The target was the KfrA N-terminal DNA-binding domain-containing protein from Psychrosphaera haliotis.

Target sequence: MNTNEVLAICKQLALEGKQPSVALVKTRMTGPKVLPLIIEGIKQYSANPNIALEKHETHVESELTDKLRIMQLERDAMELKKQVEELKVIIKKLTS

Starting binder: QSSSSSEELILFLLVIRQLIKIIRLIIEVMRLSKRNPKYRKRLIKIAKPLAELAIELISAISSA

Modelled complex:
Amino acid sequence: MNTNEVLAICKQLALEGKQPSVALVKTRMTGPKVLPLIIEGIKQYSANPNIALEKHETHVESELTDKLRIMQLERDAMELKKQVEELKVIIKKLTS
Amino acid sequence: QSSSSSEELILFLLVIRQLIKIIRLIIEVMRLSKRNPKYRKRLIKIAKPLAELAIELISAISSA
């Protein structure tokens, strides 16, 4: 999956004098309407509207997003472990 | 003694809440693992302890 269709739609909207938005892009997409993909494509267009349709940008940004998501999941898992350990202690006290 | 029932209900609701959180995290980890196989090993390292936590929490309730 990539953002090429989103970038093309953003370019089209700009030529019409309209500001690219999630709603407008979503309406014009023919493929899967994946919200993170639409947001990513609009972000790429805003940063680099002159870019020819090169695929390098979509690959790099997708990997960075996945890295950040993994780090958040690791953090959430650590916090949840702490909460569960506290709860186990409470349960043990109440059942003895 | 009189507050014993309320504490048990509150405890049970807290346990259910944590189980739901664990399951949601496991689902997200598995979803990301399918999307990006490069990180599969790292994601499995997150998912295994979460599954163990869920089992431990269920065991703790069951013995209560």

All structures and changes in binding described here were computational predictions, and none was confirmed by experiment.

Trial 1 made L11->M, V15->F and L57->W in the starting binder, and the calculation disfavored the result. All three original residues had rested against the target's L87, with L11 also reaching I91 and L94, and L57 reaching V84. The mutant could not be placed reliably on the target. Two new aromatic rings may have crowded this hydrophobic patch, though no single mutation could be blamed.

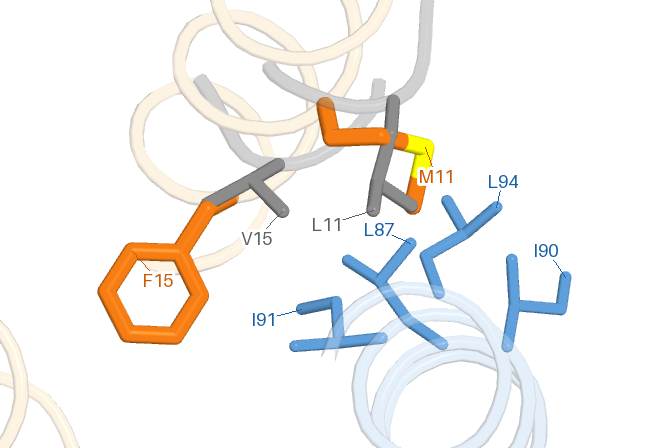
L11->M and V15->F near target L87, I90, I91 and L94, with old side chains in gray, new ones in orange and target residues in blue. Dashes in these pictures mark polar contacts in a single prediction; the description keeps to bonds found in a majority of the models.

Trial 2 paired K21->T with L43->F and was less likely to bind, by the model. In the parent, still the starting design, K21 lay against target L80 and L43 against target I70. Threonine has less reach than lysine, and phenylalanine needs more room than leucine, but the mutant's position was too uncertain to show whether either mattered.

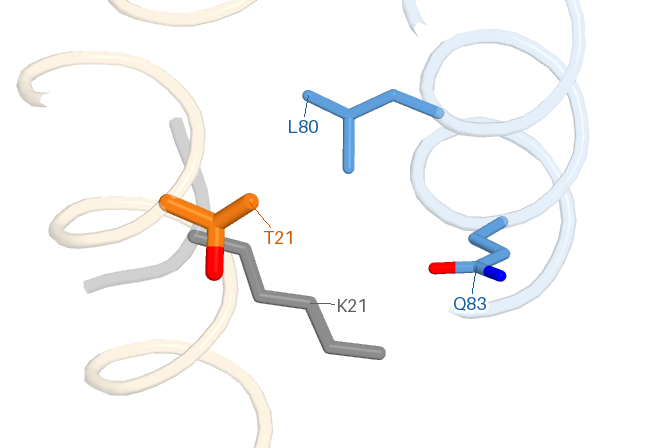
K21->T beside target L80 and Q83.

Trial 3 tried E7->M and K38->R, which left predicted binding about the same. Methionine made fuller contact with target L94 than the glutamate had. In the binder's loop, arginine kept the positive charge and the salt bridge to target E63. The parent was retained.

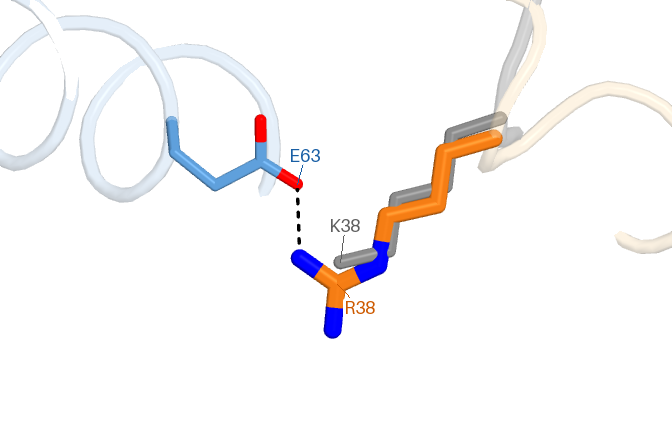
K38->R beside target E63.

Trial 4 changed only L53->D, and the calculation showed no clear preference. The leucine, on the binder's second helix, had leaned on target K81 and V84. Aspartate still touched V84 and formed salt bridges with target K81 and K88, but sat near the negative E85. Elsewhere, binder Q18 gained a hydrogen bond to target Q83. The gains may have just offset the cost of a charge beside V84 and E85, and the mutation was not kept.

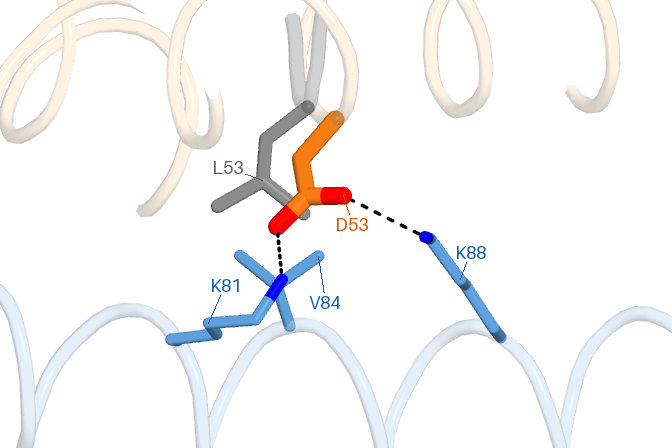
L53->D among target K81, V84 and K88, with the old binder overlaid on the new pose.

Trial 5 combined L32->N, L43->I and L53->V, and the model judged it less likely to bind than the parent. L32 had covered target D66, R69 and I70, L43 had touched I70, and L53 had met K81 and V84. No dependable complex emerged. Losing hydrophobic cover at 32 was one plausible cause; another was that isoleucine and valine, branched near the backbone, suit helices less well than leucine.

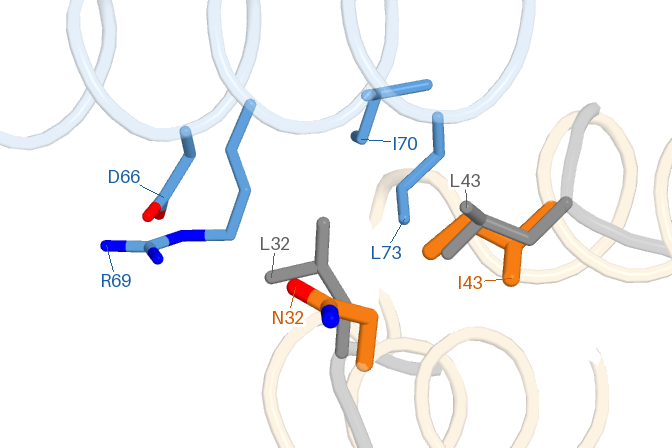
L32->N and L43->I near target D66, R69, I70 and L73.

Trial 6, with E7->R and L14->D, was about as likely to bind as the parent, by the model. Arginine lost the glutamate's faint contact with target L94, while aspartate stayed against target L87 as the leucine had. Tolerance of a charge there suggested that position 14 lay at the rim of the interface. Neither mutation was carried forward.

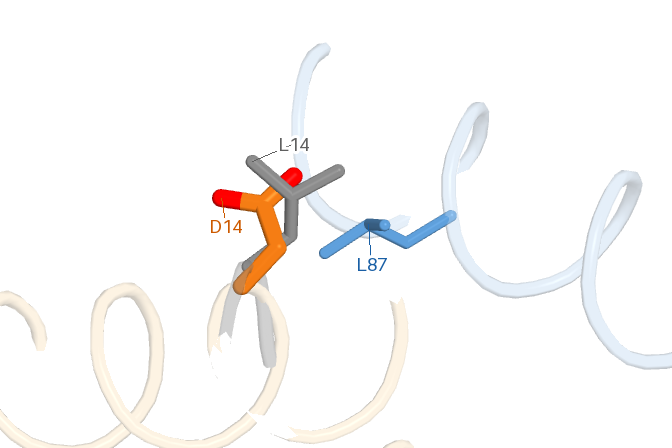
L14->D beside target L87.

Trial 7 made the single mutation L43->A, and it was favored by the calculation. Leucine had pressed against target I70, whereas alanine only grazed it. Other binder residues gained contacts, however: V29 with target L73, Y39 with D66, and I46 with I70. Removing the leucine may have let these neighbors settle closer, and alanine is also a good helix former. This design became the parent.

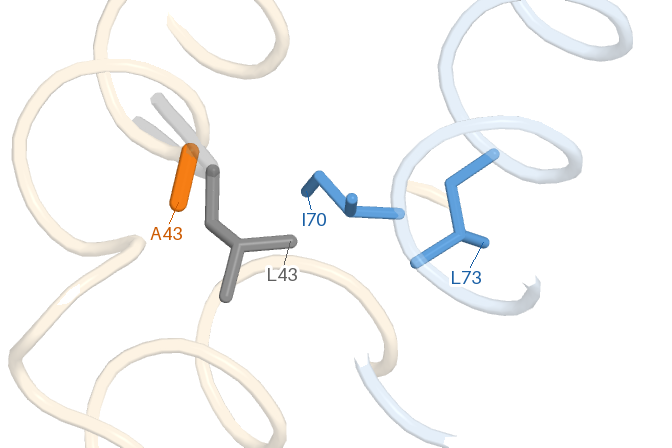
L43->A near target I70 and L73.

Trial 8 introduced E7->A, I46->K and E56->A, and was much less likely to bind, by the model. I46 had nestled among target I70, L73 and E74. E56 had formed a salt bridge with target K88, despite lying near E85, and E7 had only brushed L94. The mutant had no trustworthy placement. A charge beside I70 and L73, the removal of the K88 partner, or both could have been responsible.

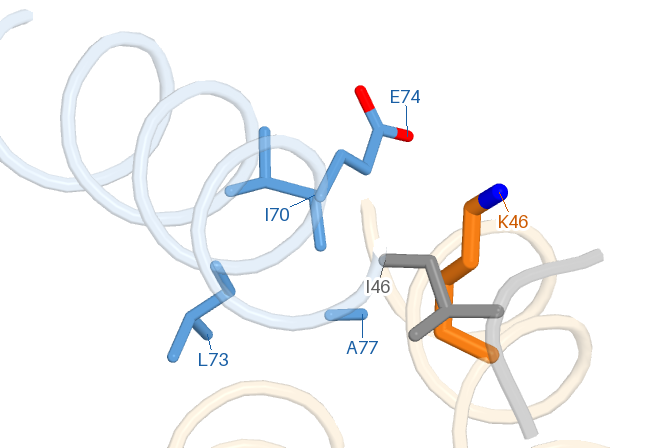
I46->K among target I70, L73, E74 and A77.

Trial 9 tested L11->M, L53->F and L57->M, a set the calculation disfavored. M11 extended its contacts from target I91 to I90 and L94, and F53 kept those with K81 and V84. M57, though, only skimmed target V84 and L87, where leucine had fitted snugly. Binder Y39 also lost its hydrogen bond to target E63, and L50 its contact with A77. A looser second helix may have outweighed the gain at 11, and the parent stood.

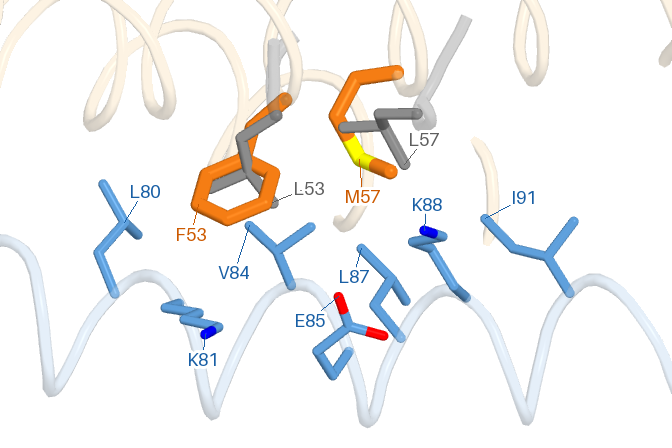
L53->F and L57->M along target L80, K81, V84, E85, L87, K88 and I91.

Trial 10 brought K45->A and A64->L, and the model rated it more likely to bind. Position 45 had no lasting contact with the target before or after, and the binder's last residue touched target T95 as either alanine or leucine. The contacts therefore did not explain the gain, although leucine offered more hydrophobic surface near the target's C-terminal end. Both mutations passed into the new parent.

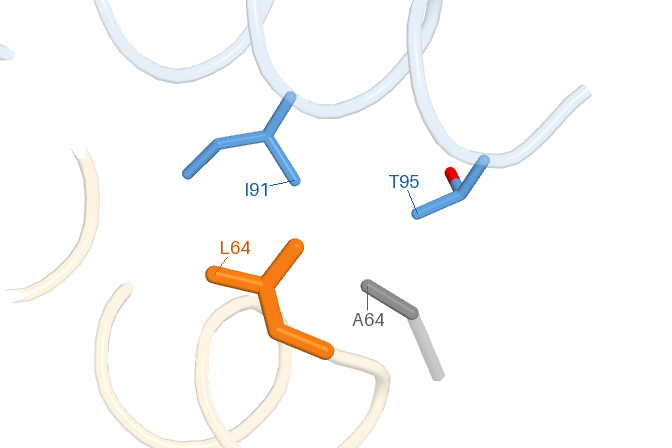
A64->L near target I91 and T95, with the old binder overlaid on the new pose.

Trial 11 altered the first helix with E8->R, V15->A and Q18->T, and came out favored by the calculation. E8 had made no stable contact, but arginine lay along target L94 and hydrogen-bonded to its backbone. Alanine withdrew mostly from target L87, while position 18 shifted from target V84 to L87. Binder L25 also gained contact with target L73. The arginine may have anchored this end while the smaller residues eased the fit, but their shares could not be separated. All three were kept.

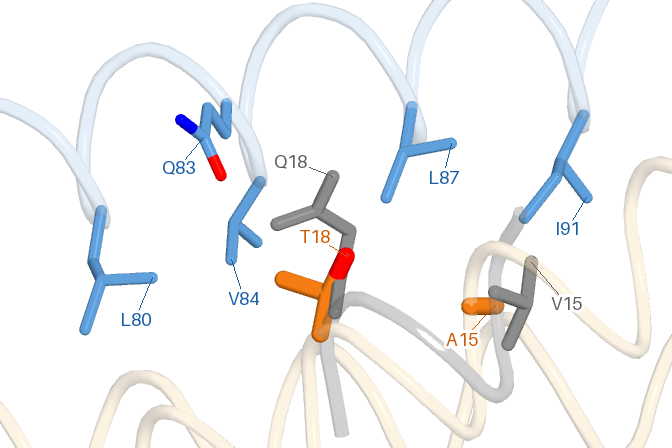
Q18->T and V15->A near target L80, Q83, V84, L87 and I91.

Trial 12 made L11->I, E28->K and A43->Y, with no appreciable change in predicted binding. I11 added target L94 to its contacts with I90 and I91. K28 gave up the salt bridge to target R69 and leaned on L73, and Y43 reached both I70 and L73. Meanwhile, binder R8, L25 and L32 lost contacts with target L94, L73 and D66, respectively. The parent was kept, but a large residue at 43 had been tolerated in this setting.

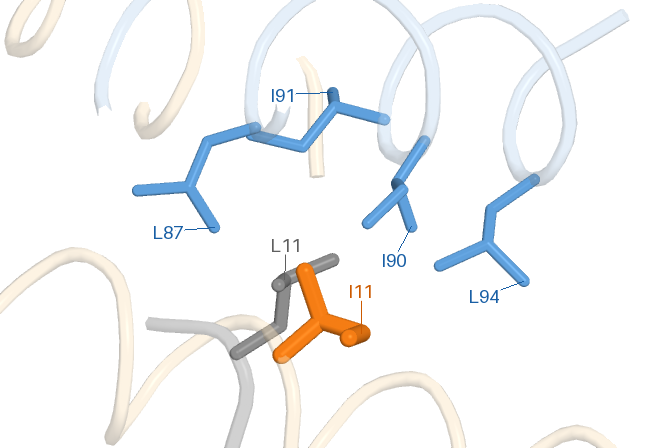
L11->I near target L87, I90, I91 and L94.

Trial 13, carrying I22->V and E28->Q, was neither favored nor disfavored by the calculation. The shorter valine still reached target L80, and glutamine replaced the salt bridge to target R69 with a hydrogen bond. Binder Y39 regained its hydrogen bond to target E63, while L25 lost touch with L73. These conservative mutations were not adopted.

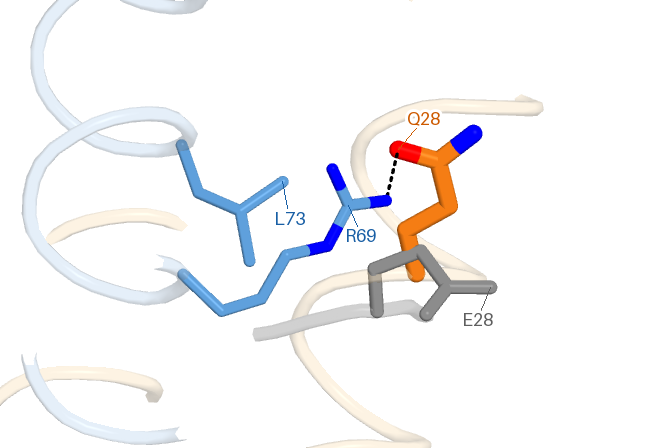
E28->Q beside target R69 and L73.

Trial 14 applied K21->H, E28->R and Y39->L, and the likelihood of binding stayed about level in the model. Histidine preserved the contact with target L80, and L39 kept those with D66 and I70 but not K67. R28 traded the bridge to target R69 for one to D76 and also touched L73, while binder R35 ended up near the like-charged R69. With both charges available nearby on the target, position 28 appeared flexible in its needs. The parent was unchanged.

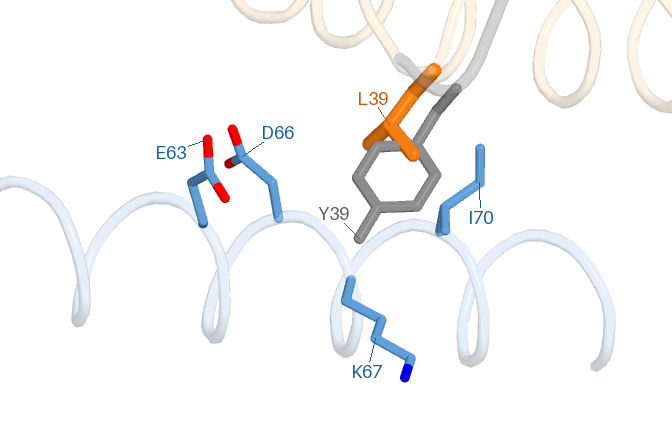
Y39->L near target E63, D66, K67 and I70.

Trial 15 combined A15->L, R42->N and L57->F, and the calculation strongly disfavored it. L15 now met target L87 and I91, and F57 added L87 to its contact with V84. N42 still touched target I70 but lost the arginine's salt bridge to E74, and binder R8 no longer lay against L94. The missing bridge, crowding around L87, or both may have outweighed the added hydrophobic contact, and the set was dropped.

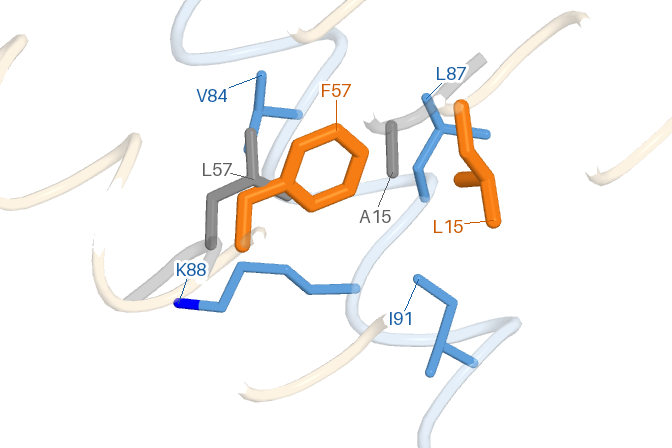
L57->F and A15->L around target V84, L87, K88 and I91.

Trial 16 made L32->F, I46->N and P49->L, and was more likely to bind, by the model. Leucine at 32 had touched target D66 and I70, and the ring added R69 and L73. N46 gave up the isoleucine's contact with target I70, kept E74, and hydrogen-bonded to the backbone of L73. L49 only brushed target A77 and M78, but replacing a proline may have steadied the second helix. Together these apparently outweighed the loss of binder R35 and N36 interactions with target D66 and of the L25 contact with L73. All three were kept.

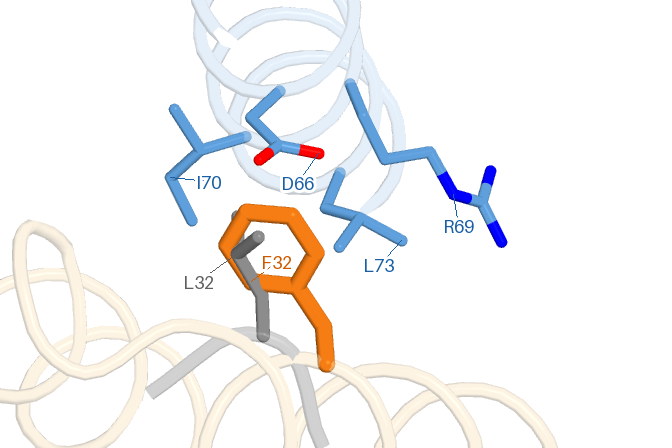
L32->F near target D66, R69, I70 and L73.

The trial 16 design was the best overall and, by the model, far more likely to bind than the start, with a confidently predicted interface. It carried E8->R, V15->A, Q18->T, L32->F, L43->A, K45->A, I46->N, P49->L and A64->L.

Final binder: QSSSSSERLILFLLAIRTLIKIIRLIIEVMRFSKRNPKYRKRAIANAKLLAELAIELISAISSL

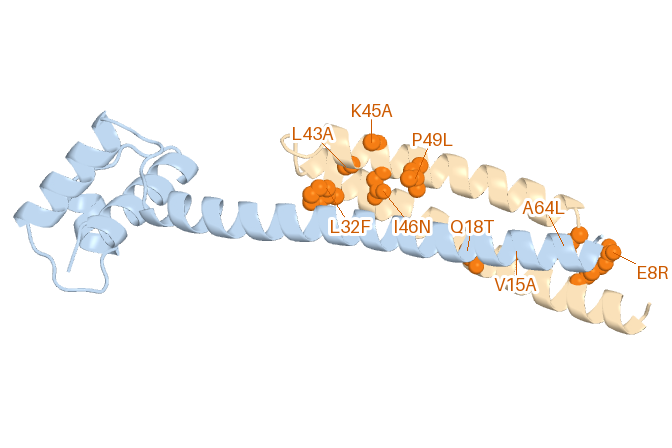
The final complex, with the target in pale blue, the binder in pale orange and side chains that differ from the start as orange spheres.

The predictions favored two binder helices covering the target's hydrophobic stripe from I70 to L94. Binder F32, V29 and Y39 covered the region around target I70 and L73. Binder I22, L25, L50, L53 and L57 supplied aliphatic side chains along target A77, L80 and V84, though 53 also accepted an aspartate that paired with nearby lysines. Binder L11 and L64 met target I91, with R8 against L94 and the small T18 against L87.

Along the edges, the favored designs held a positive residue at binder 38 for target E63, R42 for E74 and E56 for K88, with N46 reaching the target's backbone. Binder position 28 tolerated acidic, neutral and basic side chains. Alanine at 43 was the only improvement shown by a single mutation, so the other preferences were less certain.

The calculations argued against adding bulk around target L87, since every design with phenylalanine or leucine at binder 15, or a replacement for L57, was disfavored. Lysine at 46, asparagine at 32, and removal of the R42 or E56 salt bridge also appeared only in disfavored designs. Each came with other mutations, so these were things to avoid provisionally.